# Shaping a minibinder against a FecR domain protein

The target is a FecR protein domain-containing protein from Xylophilus.

Target sequence: MTDFAMPPFHKRALKRPAAFAALLALGLALHAGGSQAAEETLRAGTAKLVKGQVQVANDAGERALQPGDGVSAADRVLTGPDGSASLVLRDGTMIVVGPNSRMDLREFTFDSTTYKGNLVVRVVRGTMRMVSGLIRKTRPEAVSIETPTALIGIRGTDFIVEVEPTEEAAK

Starting binder sequence: DNELILLKQRKFIIPTDYGDTFMTIDEYRRGDEILYKVTPKDNDDRTFAHYSEEHRGTEFSFPGSDKTLTLSDLLKH

Structure prediction before any mutation:
């Protein structure tokens, strides 16, 4: 039984307004300052150290990850045999993705005023180390790690998850 | 100093709607620290490790089961 799929967590879908058509409407007195707020809500964190082959994939395509690049919710981080990446999320969570790994950032929300948020990371294969940040400190049940076998509700600070490769992880 | 000494191994069967899942917990000593390696589903294709002295409150949930198991509760066995 090698194709056991993890059940999806319940998530909230955010509707996107399609705002680019007919920009001449009077009610579209939106200012350039608003784009900065929208960019901040889309980002989850930043890559700090990148070695070897590291790709990020999402619905828009794939890109090579470079130090300083942003990562967002729904991004998938893939590392090759010599690849590794360290990420720092907006709540201070540190993630290190080891070689031959796939890690999906399934959910990230963080309110920098209240420290409320949610963090869901899926490790599909390979190795991930996490050092928990403010989301866990404020509400530990808001942080979870999904693996092919189990959902882990983290209560400590620093830990490693290692998942053996499957045929699906070969992608 | 970095030598892991296996102190105890615990094995569990966790029934789920998708069949039984197996969990192994290895308890190690490393110097003055106690570490736990948790390996759900002990077939060769899917394992993971979780090393923690401070993680005794960590919760495990399994697809197809409504039970949540803590590391602390599991270590009592």
């Amino acid at each position: 039984m090698t194709d056991f799929a993890m059940p999806p967590f319940h998530k909230r879908a955010l509707k996107r307004p399609a705002a680019f058509a007919a920009l001449l409407a009077l009610g579209l007195a939106l200012h350039a300052g608003g784009s900065q707020a929208a960019e901040e809500t889309l980002r989850a964190g930043t890559a700090k150290l990148v070695k070897g082959q590291v790709q990020v994939a999402n619905d828009a395509g794939e890109r090579a990850l470079q130090p300083g690049d942003g990562v967002s919710a729904a991004d998938r981080v893939l590392t090759g045999p010599d690849g590794s990446a360290s990420l720092v999320l907006r709540d201070g969570t540190m993630i290190v993705v080891g070689p031959n790994s796939r890690m999906d950032l399934r959910e990230f929300t963080f309110d920098s005023t209240t420290y409320k948020g949610n963090l869901v990371v899926r490790v599909v294969r390979g190795t991930m180390r996490m050092v928990s940040g403010l989301i866990r400190k404020t509400r530990p049940e808001a942080v979870s790690i999904e693996t092919p076998t189990a959902l882990i509700g983290i209560r400590g600070t620093d830990f490693i998850v290692e998942v053996e490769p499957t045929e699906e992880a070969a992608k | 100093d970095n030598e892991l000494i296996l102190l105890k191994q615990r094995k569990f069967i966790i029934p789920t709607d998708y069949g039984d899942t197996f969990m192994t917990i290895d308890e190690y000593r490393r110097g003055d620290e106690i570490l736990y390696k948790v390996t759900p589903k002990d077939n060769d294709d899917r394992t993971f490790a979780h090393y923690s002295e401070e993680h005794r409150g960590t919760e495990f949930s399994f697809p197809g089961s409504d039970k949540t198991l803590t590391l602390s509760d599991l270590l009592k066995h």

All structures and binding outcomes here come from computation, and none has been measured.

## The binder's fourth and fifth strands

Design 1 makes two mutations in the starting binder, our initial baseline: R46→S and S61→L. R46, on the fourth strand, rests against the target's P148 and T166, while S61, on the fifth, shares a backbone hydrogen bond with the target's L151. Computed binding drops sharply, and the binder cannot be placed reliably. Shortening the arginine may cost useful packing, but the two effects cannot be separated here.

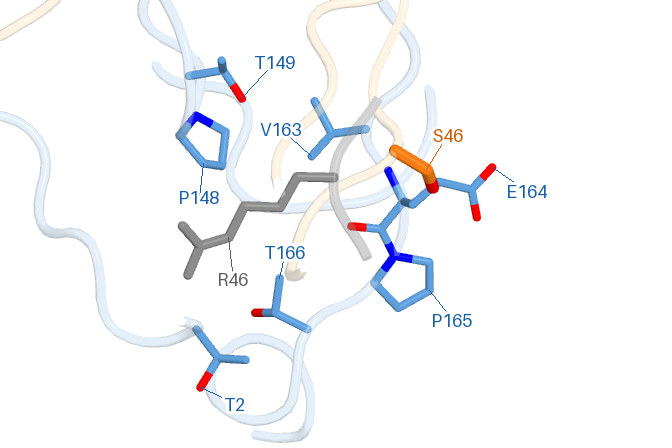
R46→S, overlaid on the baseline pose near the target's P148 and T166, with the old side chain gray, the new one orange and target residues blue. Throughout, dashed lines are the polar contacts of just the one model drawn; the discussion ignores those that don't recur across predictions.

Design 2 carries D45→G, at a fourth-strand residue that only grazes the target's T166. It is predicted to bind much more weakly, with no dependable pose. So faint a contact hardly explains the loss; glycine's flexibility may instead loosen the strand.

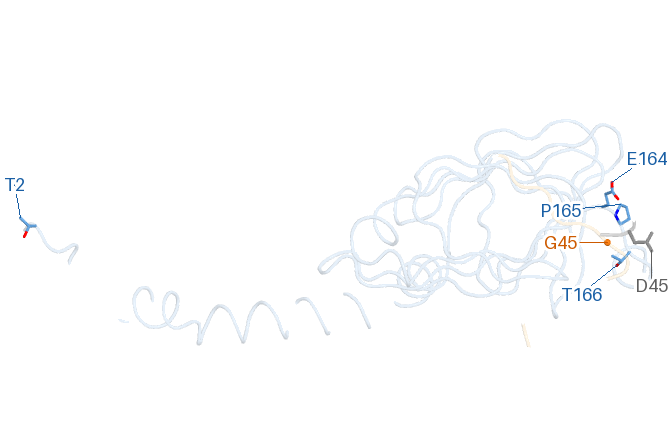
D45→G beside the target's E164, P165 and T166.

Design 3 pairs E54→D with E59→S. The loop residue E54 touches the target's G156 and hydrogen-bonds to its T157 backbone. E59, on the fifth strand, pairs with the target's G153 backbone and forms a salt bridge with its R155. Predicted binding falls steeply, and no clear bound arrangement emerges. Either shorter side chain might fail to reach its partner.

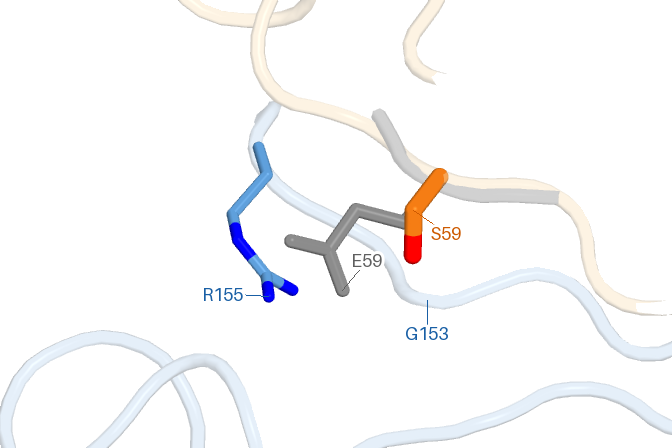
E59→S, overlaid on the baseline pose beside the target's G153 and R155.

Design 4 combines F60→L and P63→Q. F60, on the fifth strand, lies against the target's I152, and P63, in the following loop, against its F4 and P7. The result is far weaker computed binding and an uncertain placement. Reduced hydrophobic packing or the loss of proline's stiffness could be responsible.

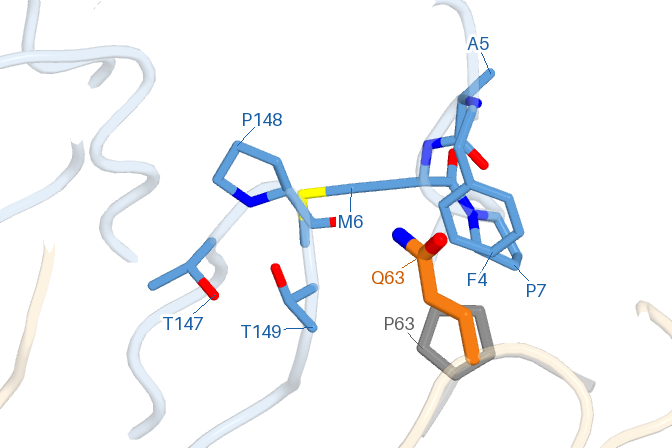
P63→Q, overlaid on the baseline pose near the target's F4 and P7.

## Around the target's T147 to I160

Design 5 introduces Y18→M and P40→W. The loop residue Y18 touches the target's F4, and P40, on the third strand, touches its T149. Computed binding is essentially unchanged, so the baseline stays. In a shifted pose, M18 has no lasting partner, while W40 hydrogen-bonds to the target's T149 and contacts its A150 and I152. The binder's F48 leaves those last two residues, so gains and losses may cancel.

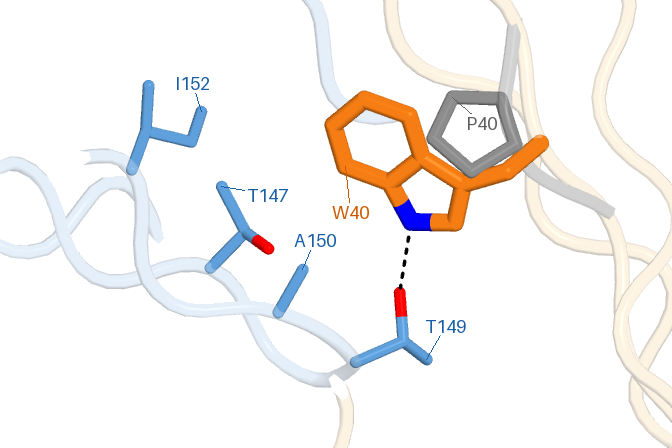
P40→W near the target's T149, A150 and I152, with the old binder superimposed on the new pose.

Design 6 alters the fourth strand with F48→Y and Y51→H. F48 sits in a largely nonpolar patch that includes the target's A150, I152, V161 and V163, whereas Y51 only brushes its D158 to I160. Modelled binding goes down heavily, leaving no trustworthy pose. Burying a tyrosine hydroxyl in that patch could be costly, though the histidine may also contribute.

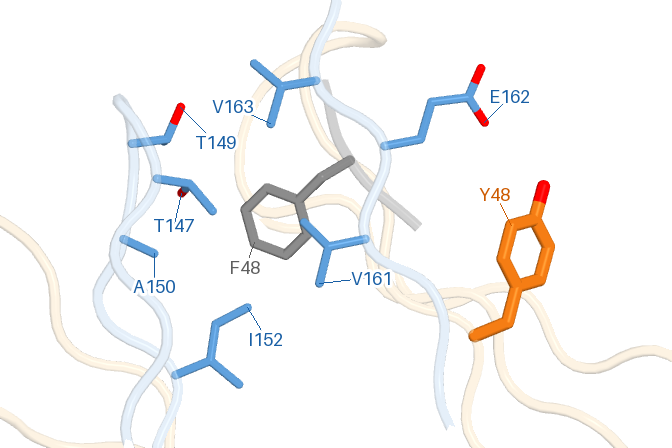
F48→Y, overlaid on the baseline pose among the target's A150, I152, V161 and V163.

Design 7 changes two loop residues, Y18→E and T58→I. Y18 leans on the target's F4, and T58 lightly meets its I152, G153, R155 and G156. This variant is predicted to bind far more weakly, and its position is unresolved. A charge beside a phenyl ring, or the missing threonine hydroxyl, might be the cause.

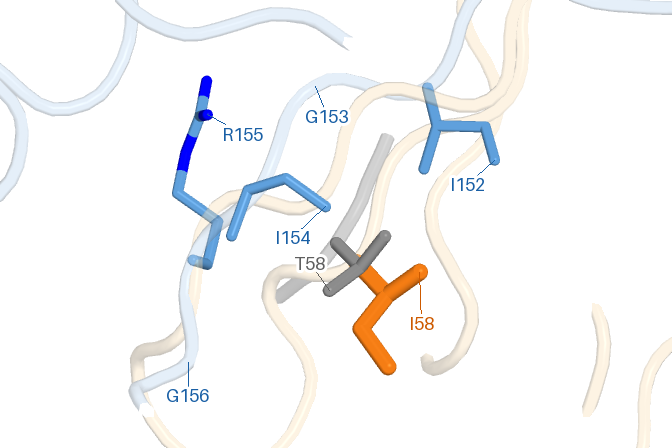
T58→I, overlaid on the baseline pose along the target's I152 to G156.

Design 8 makes only P40→M, replacing the proline that touches the target's T149. Computed binding goes up greatly, and this becomes the baseline. M40 settles against the target's A150 and the pose shifts. The binder's K41 now touches the target's T166, D44 pairs with that residue's backbone, and D45 meets the target's P148, although the binder's T47 loses its backbone bond to the target's E164. Proline lacks an amide hydrogen and fits strands poorly, but design 5 also removes it, without a net gain. Methionine's slim, flexible side chain may therefore matter too, although Y18→M clouds that comparison.

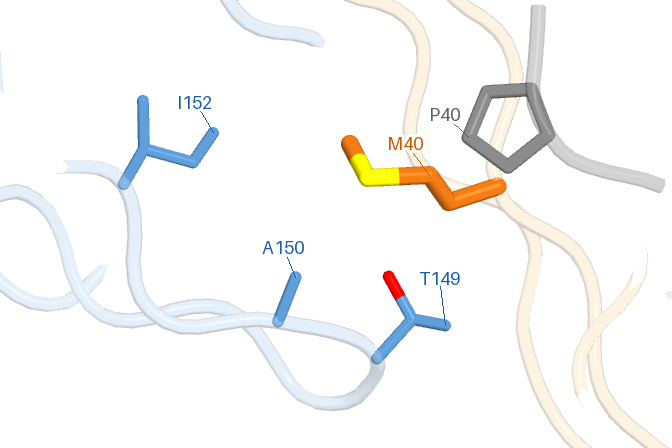
P40→M beside the target's T149, A150 and I152.

Design 9 tests S61→L alone on the new baseline, where S61 pairs with the backbone of the target's L151. It is predicted to bind much more weakly. Leucine keeps the bond and adds packing against L151, but the binder moves, losing the contacts of K41 and D44 with the target's T166. A local hydrophobic gain seems to come at the expense of the wider fit.

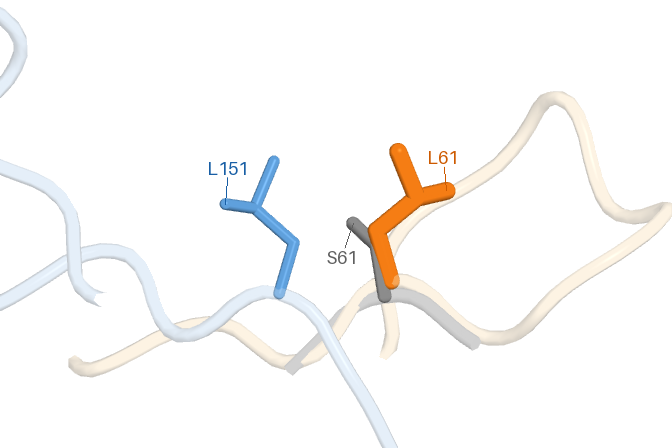
S61→L opposite the target's L151.

Design 10 carries T58→Y, where the threonine skims the target's I152 to R155. A large fall in computed binding follows. The ring lies against the target's I154 and G156, but the pose shifts and the binder's K41 and D44 again let go of the target's T166. Bulk here may push the binder out of alignment, which would also fit design 7.

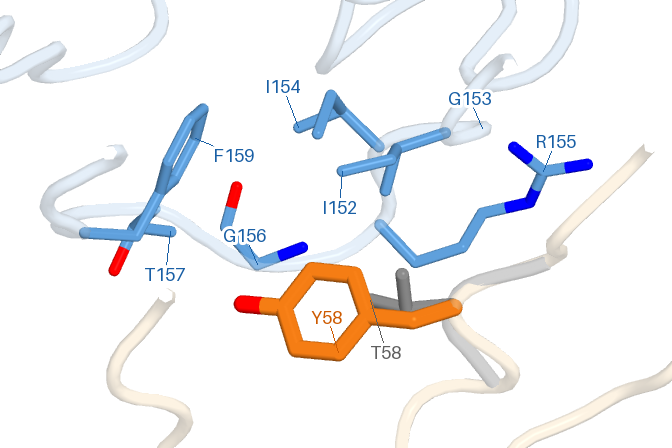
T58→Y near the target's I154, R155 and G156.

## Along the target's E162 to T166 and neighboring segments

Design 11 joins K41→V and R46→N. K41, on the third strand, touches the target's T166 and forms a salt bridge with its E168. R46 holds the target's E164 through both a backbone bond and a salt bridge. Predicted binding goes down sharply. The pose changes, and both replacements make only glancing contact. This acidic stretch probably favors long, positive side chains, though neither mutation is tested alone.

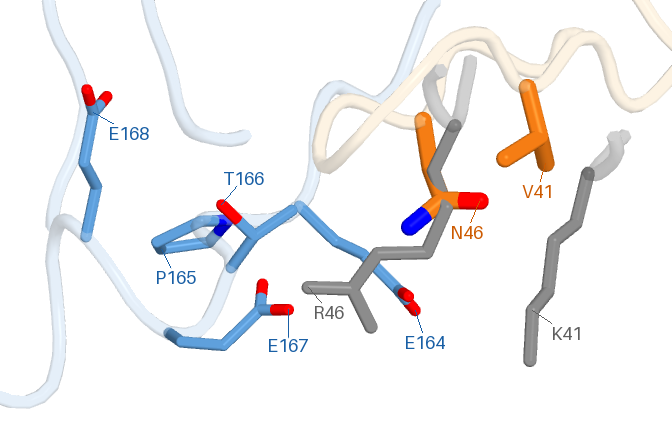
R46→N and K41→V along the target's E164 to E168.

Design 12 brings together F48→I and E59→T. In the current pose, F48 pairs with the backbone of the target's E162 and lies against its E162 and E164. E59 still bonds to the target's G153 and R155. The design is predicted to bind more tightly, and both mutations enter the baseline. Both positions keep their backbone pairing, T59 trades the salt bridge for a side-chain hydrogen bond to the G153 backbone, and the binder's T58 bonds to the R155 backbone. Isoleucine and threonine branch at the beta carbon and favor strands, so either may steady the pairing.

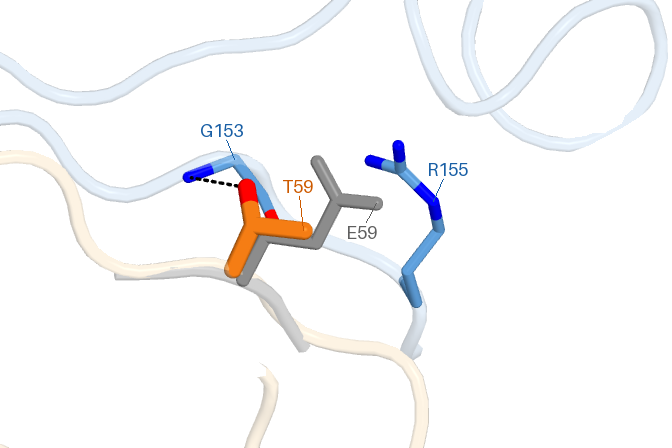
E59→T beside the target's G153 and R155.

Design 13 makes D44→F and Y51→L. The loop residue D44 pairs with the backbone of the target's T166, and Y51 rests on its F159. Computed binding goes up, and both mutations are carried forward. The new residues keep those same contacts, so the reason is not obvious. Adjustments nearby may help: the binder's H50 gains a hydrogen bond to the target's E162, and its M40 backbone gains one to the target's T149.

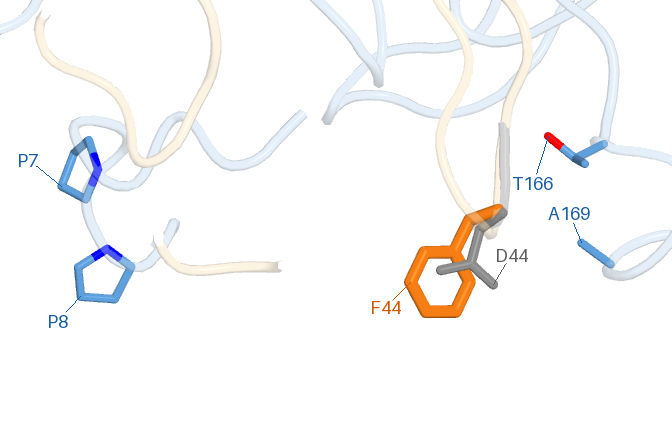
D44→F near the target's P7, P8, T166 and A169.

Design 14 has the single mutation I48→T, at the residue paired with the target's E162 backbone. Modelled binding is much weaker. T48 hydrogen-bonds to the target's T147 and T149 instead, the pose shifts, and the binder's F44 loses its bond to the target's T166. Since both side chains are beta-branched, the smaller size or added polarity probably favors a different strand alignment.

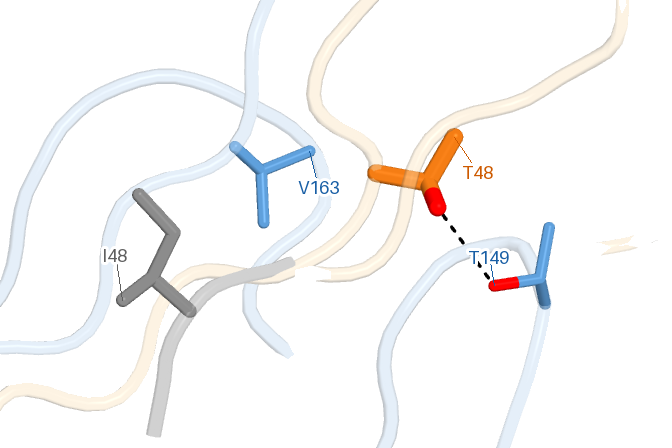
I48→T near the target's T149 and V163, with the old binder superimposed on the new pose.

Design 15 combines N43→R with I48→H. N43, in a loop, is in slight contact with the target's T166, E168 and A169, while I48 pairs with its E162. This variant is predicted to bind far more weakly. R43 finds no stable partner despite the acidic residues nearby, and H48 loses the backbone pairing. Together with designs 6 and 14, this suggests that polar groups suit position 48 poorly, though only design 14 isolates that position.

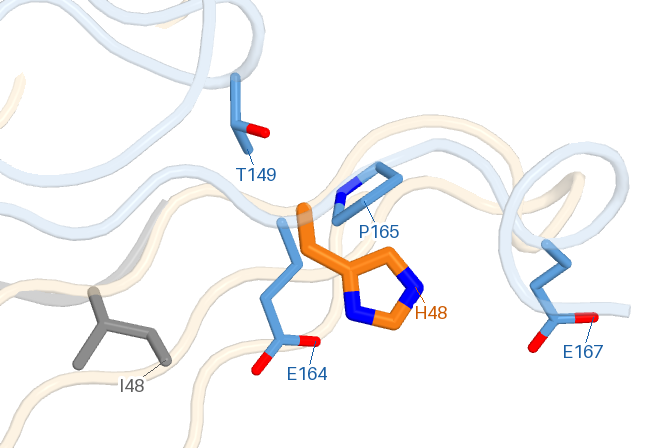
I48→H near the target's T149 and E164, with the old binder superimposed on the new pose.

## The target's loops at P148 and R155

Design 16 carries D45→G and T58→S. D45 lies against the target's P148, while T58 touches its I154 and hydrogen-bonds to its R155 backbone. Computed binding goes down by a wide margin. Serine preserves the hydrogen bond but not the I154 contact, and glycine gives up P148. Design 2 makes glycine a likely cause, without clearing serine.

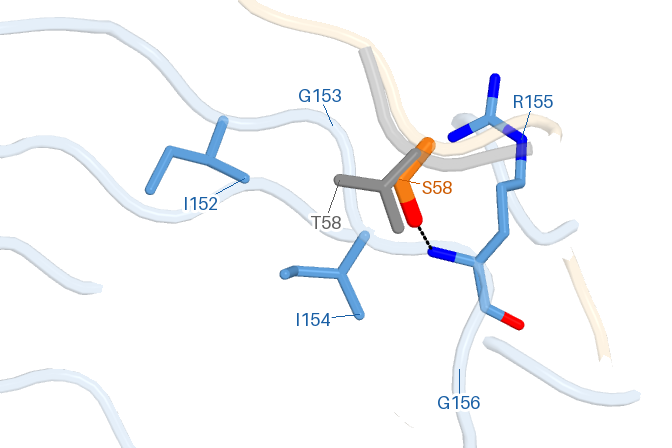
T58→S beside the target's I154 and R155.

Design 17 makes D42→S, at a loop residue on the fringe of the target's P148, T149 and T166. Predicted binding stays about level, and the baseline is retained. S42 hydrogen-bonds to the target's T149, as does the binder's D45, but its M40 and T47 lose their bonds to that residue. One set of interactions appears to replace another.

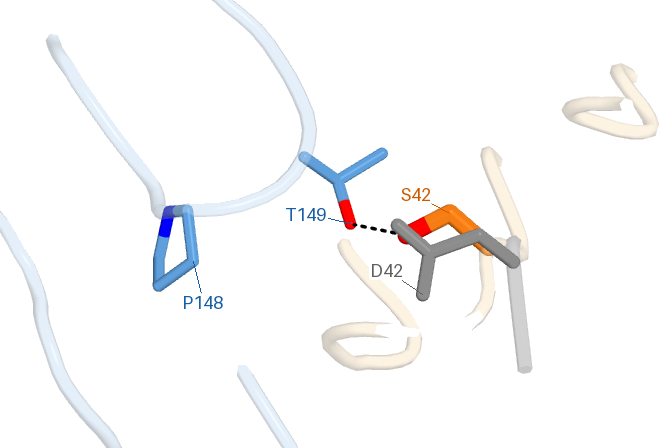
D42→S beside the target's P148 and T149.

## The interface as a whole

The best variant is design 13, which carries P40→M, D44→F, F48→I, Y51→L and E59→T. It is predicted to bind far more tightly than the start, with a confidently modelled interface.

Final sequence: DNELILLKQRKFIIPTDYGDTFMTIDEYRRGDEILYKVTMKDNFDRTIAHLSEEHRGTTFSFPGSDKTLTLSDLLKH

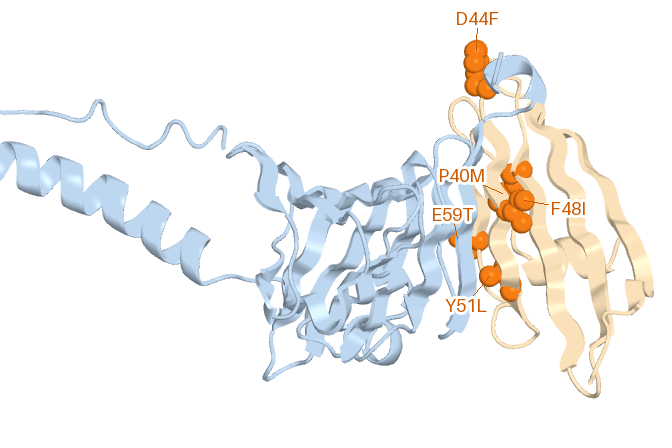
The final complex, with the target pale blue, the binder pale orange and side chains that differ from the start as orange spheres.

The predictions favor a binder that pairs its backbone with two stretches of the target. Binder residues 44, 46, 48 and 50 pair with the target's T166, E164, E162 and I160, and binder residues 59 and 61 with its G153 and L151. Between them, the binder's E54, H55 and T58 hold the target's loop from I154 to T157.

On the binder, the predictions favor methionine at 40, nonpolar isoleucine at 48, and small residues such as threonine at 58 and serine at 61. With less certainty, because the mutations come in pairs, they favor long positive side chains at 41 and 46, glutamate at 54, threonine at 59, proline at 63, and hydrophobic residues at 44, 51 and 60. They disfavor proline at 40, glycine at 45, polar groups at 48 and added bulk at 58 or 61, where a new local contact can accompany a poorer overall fit.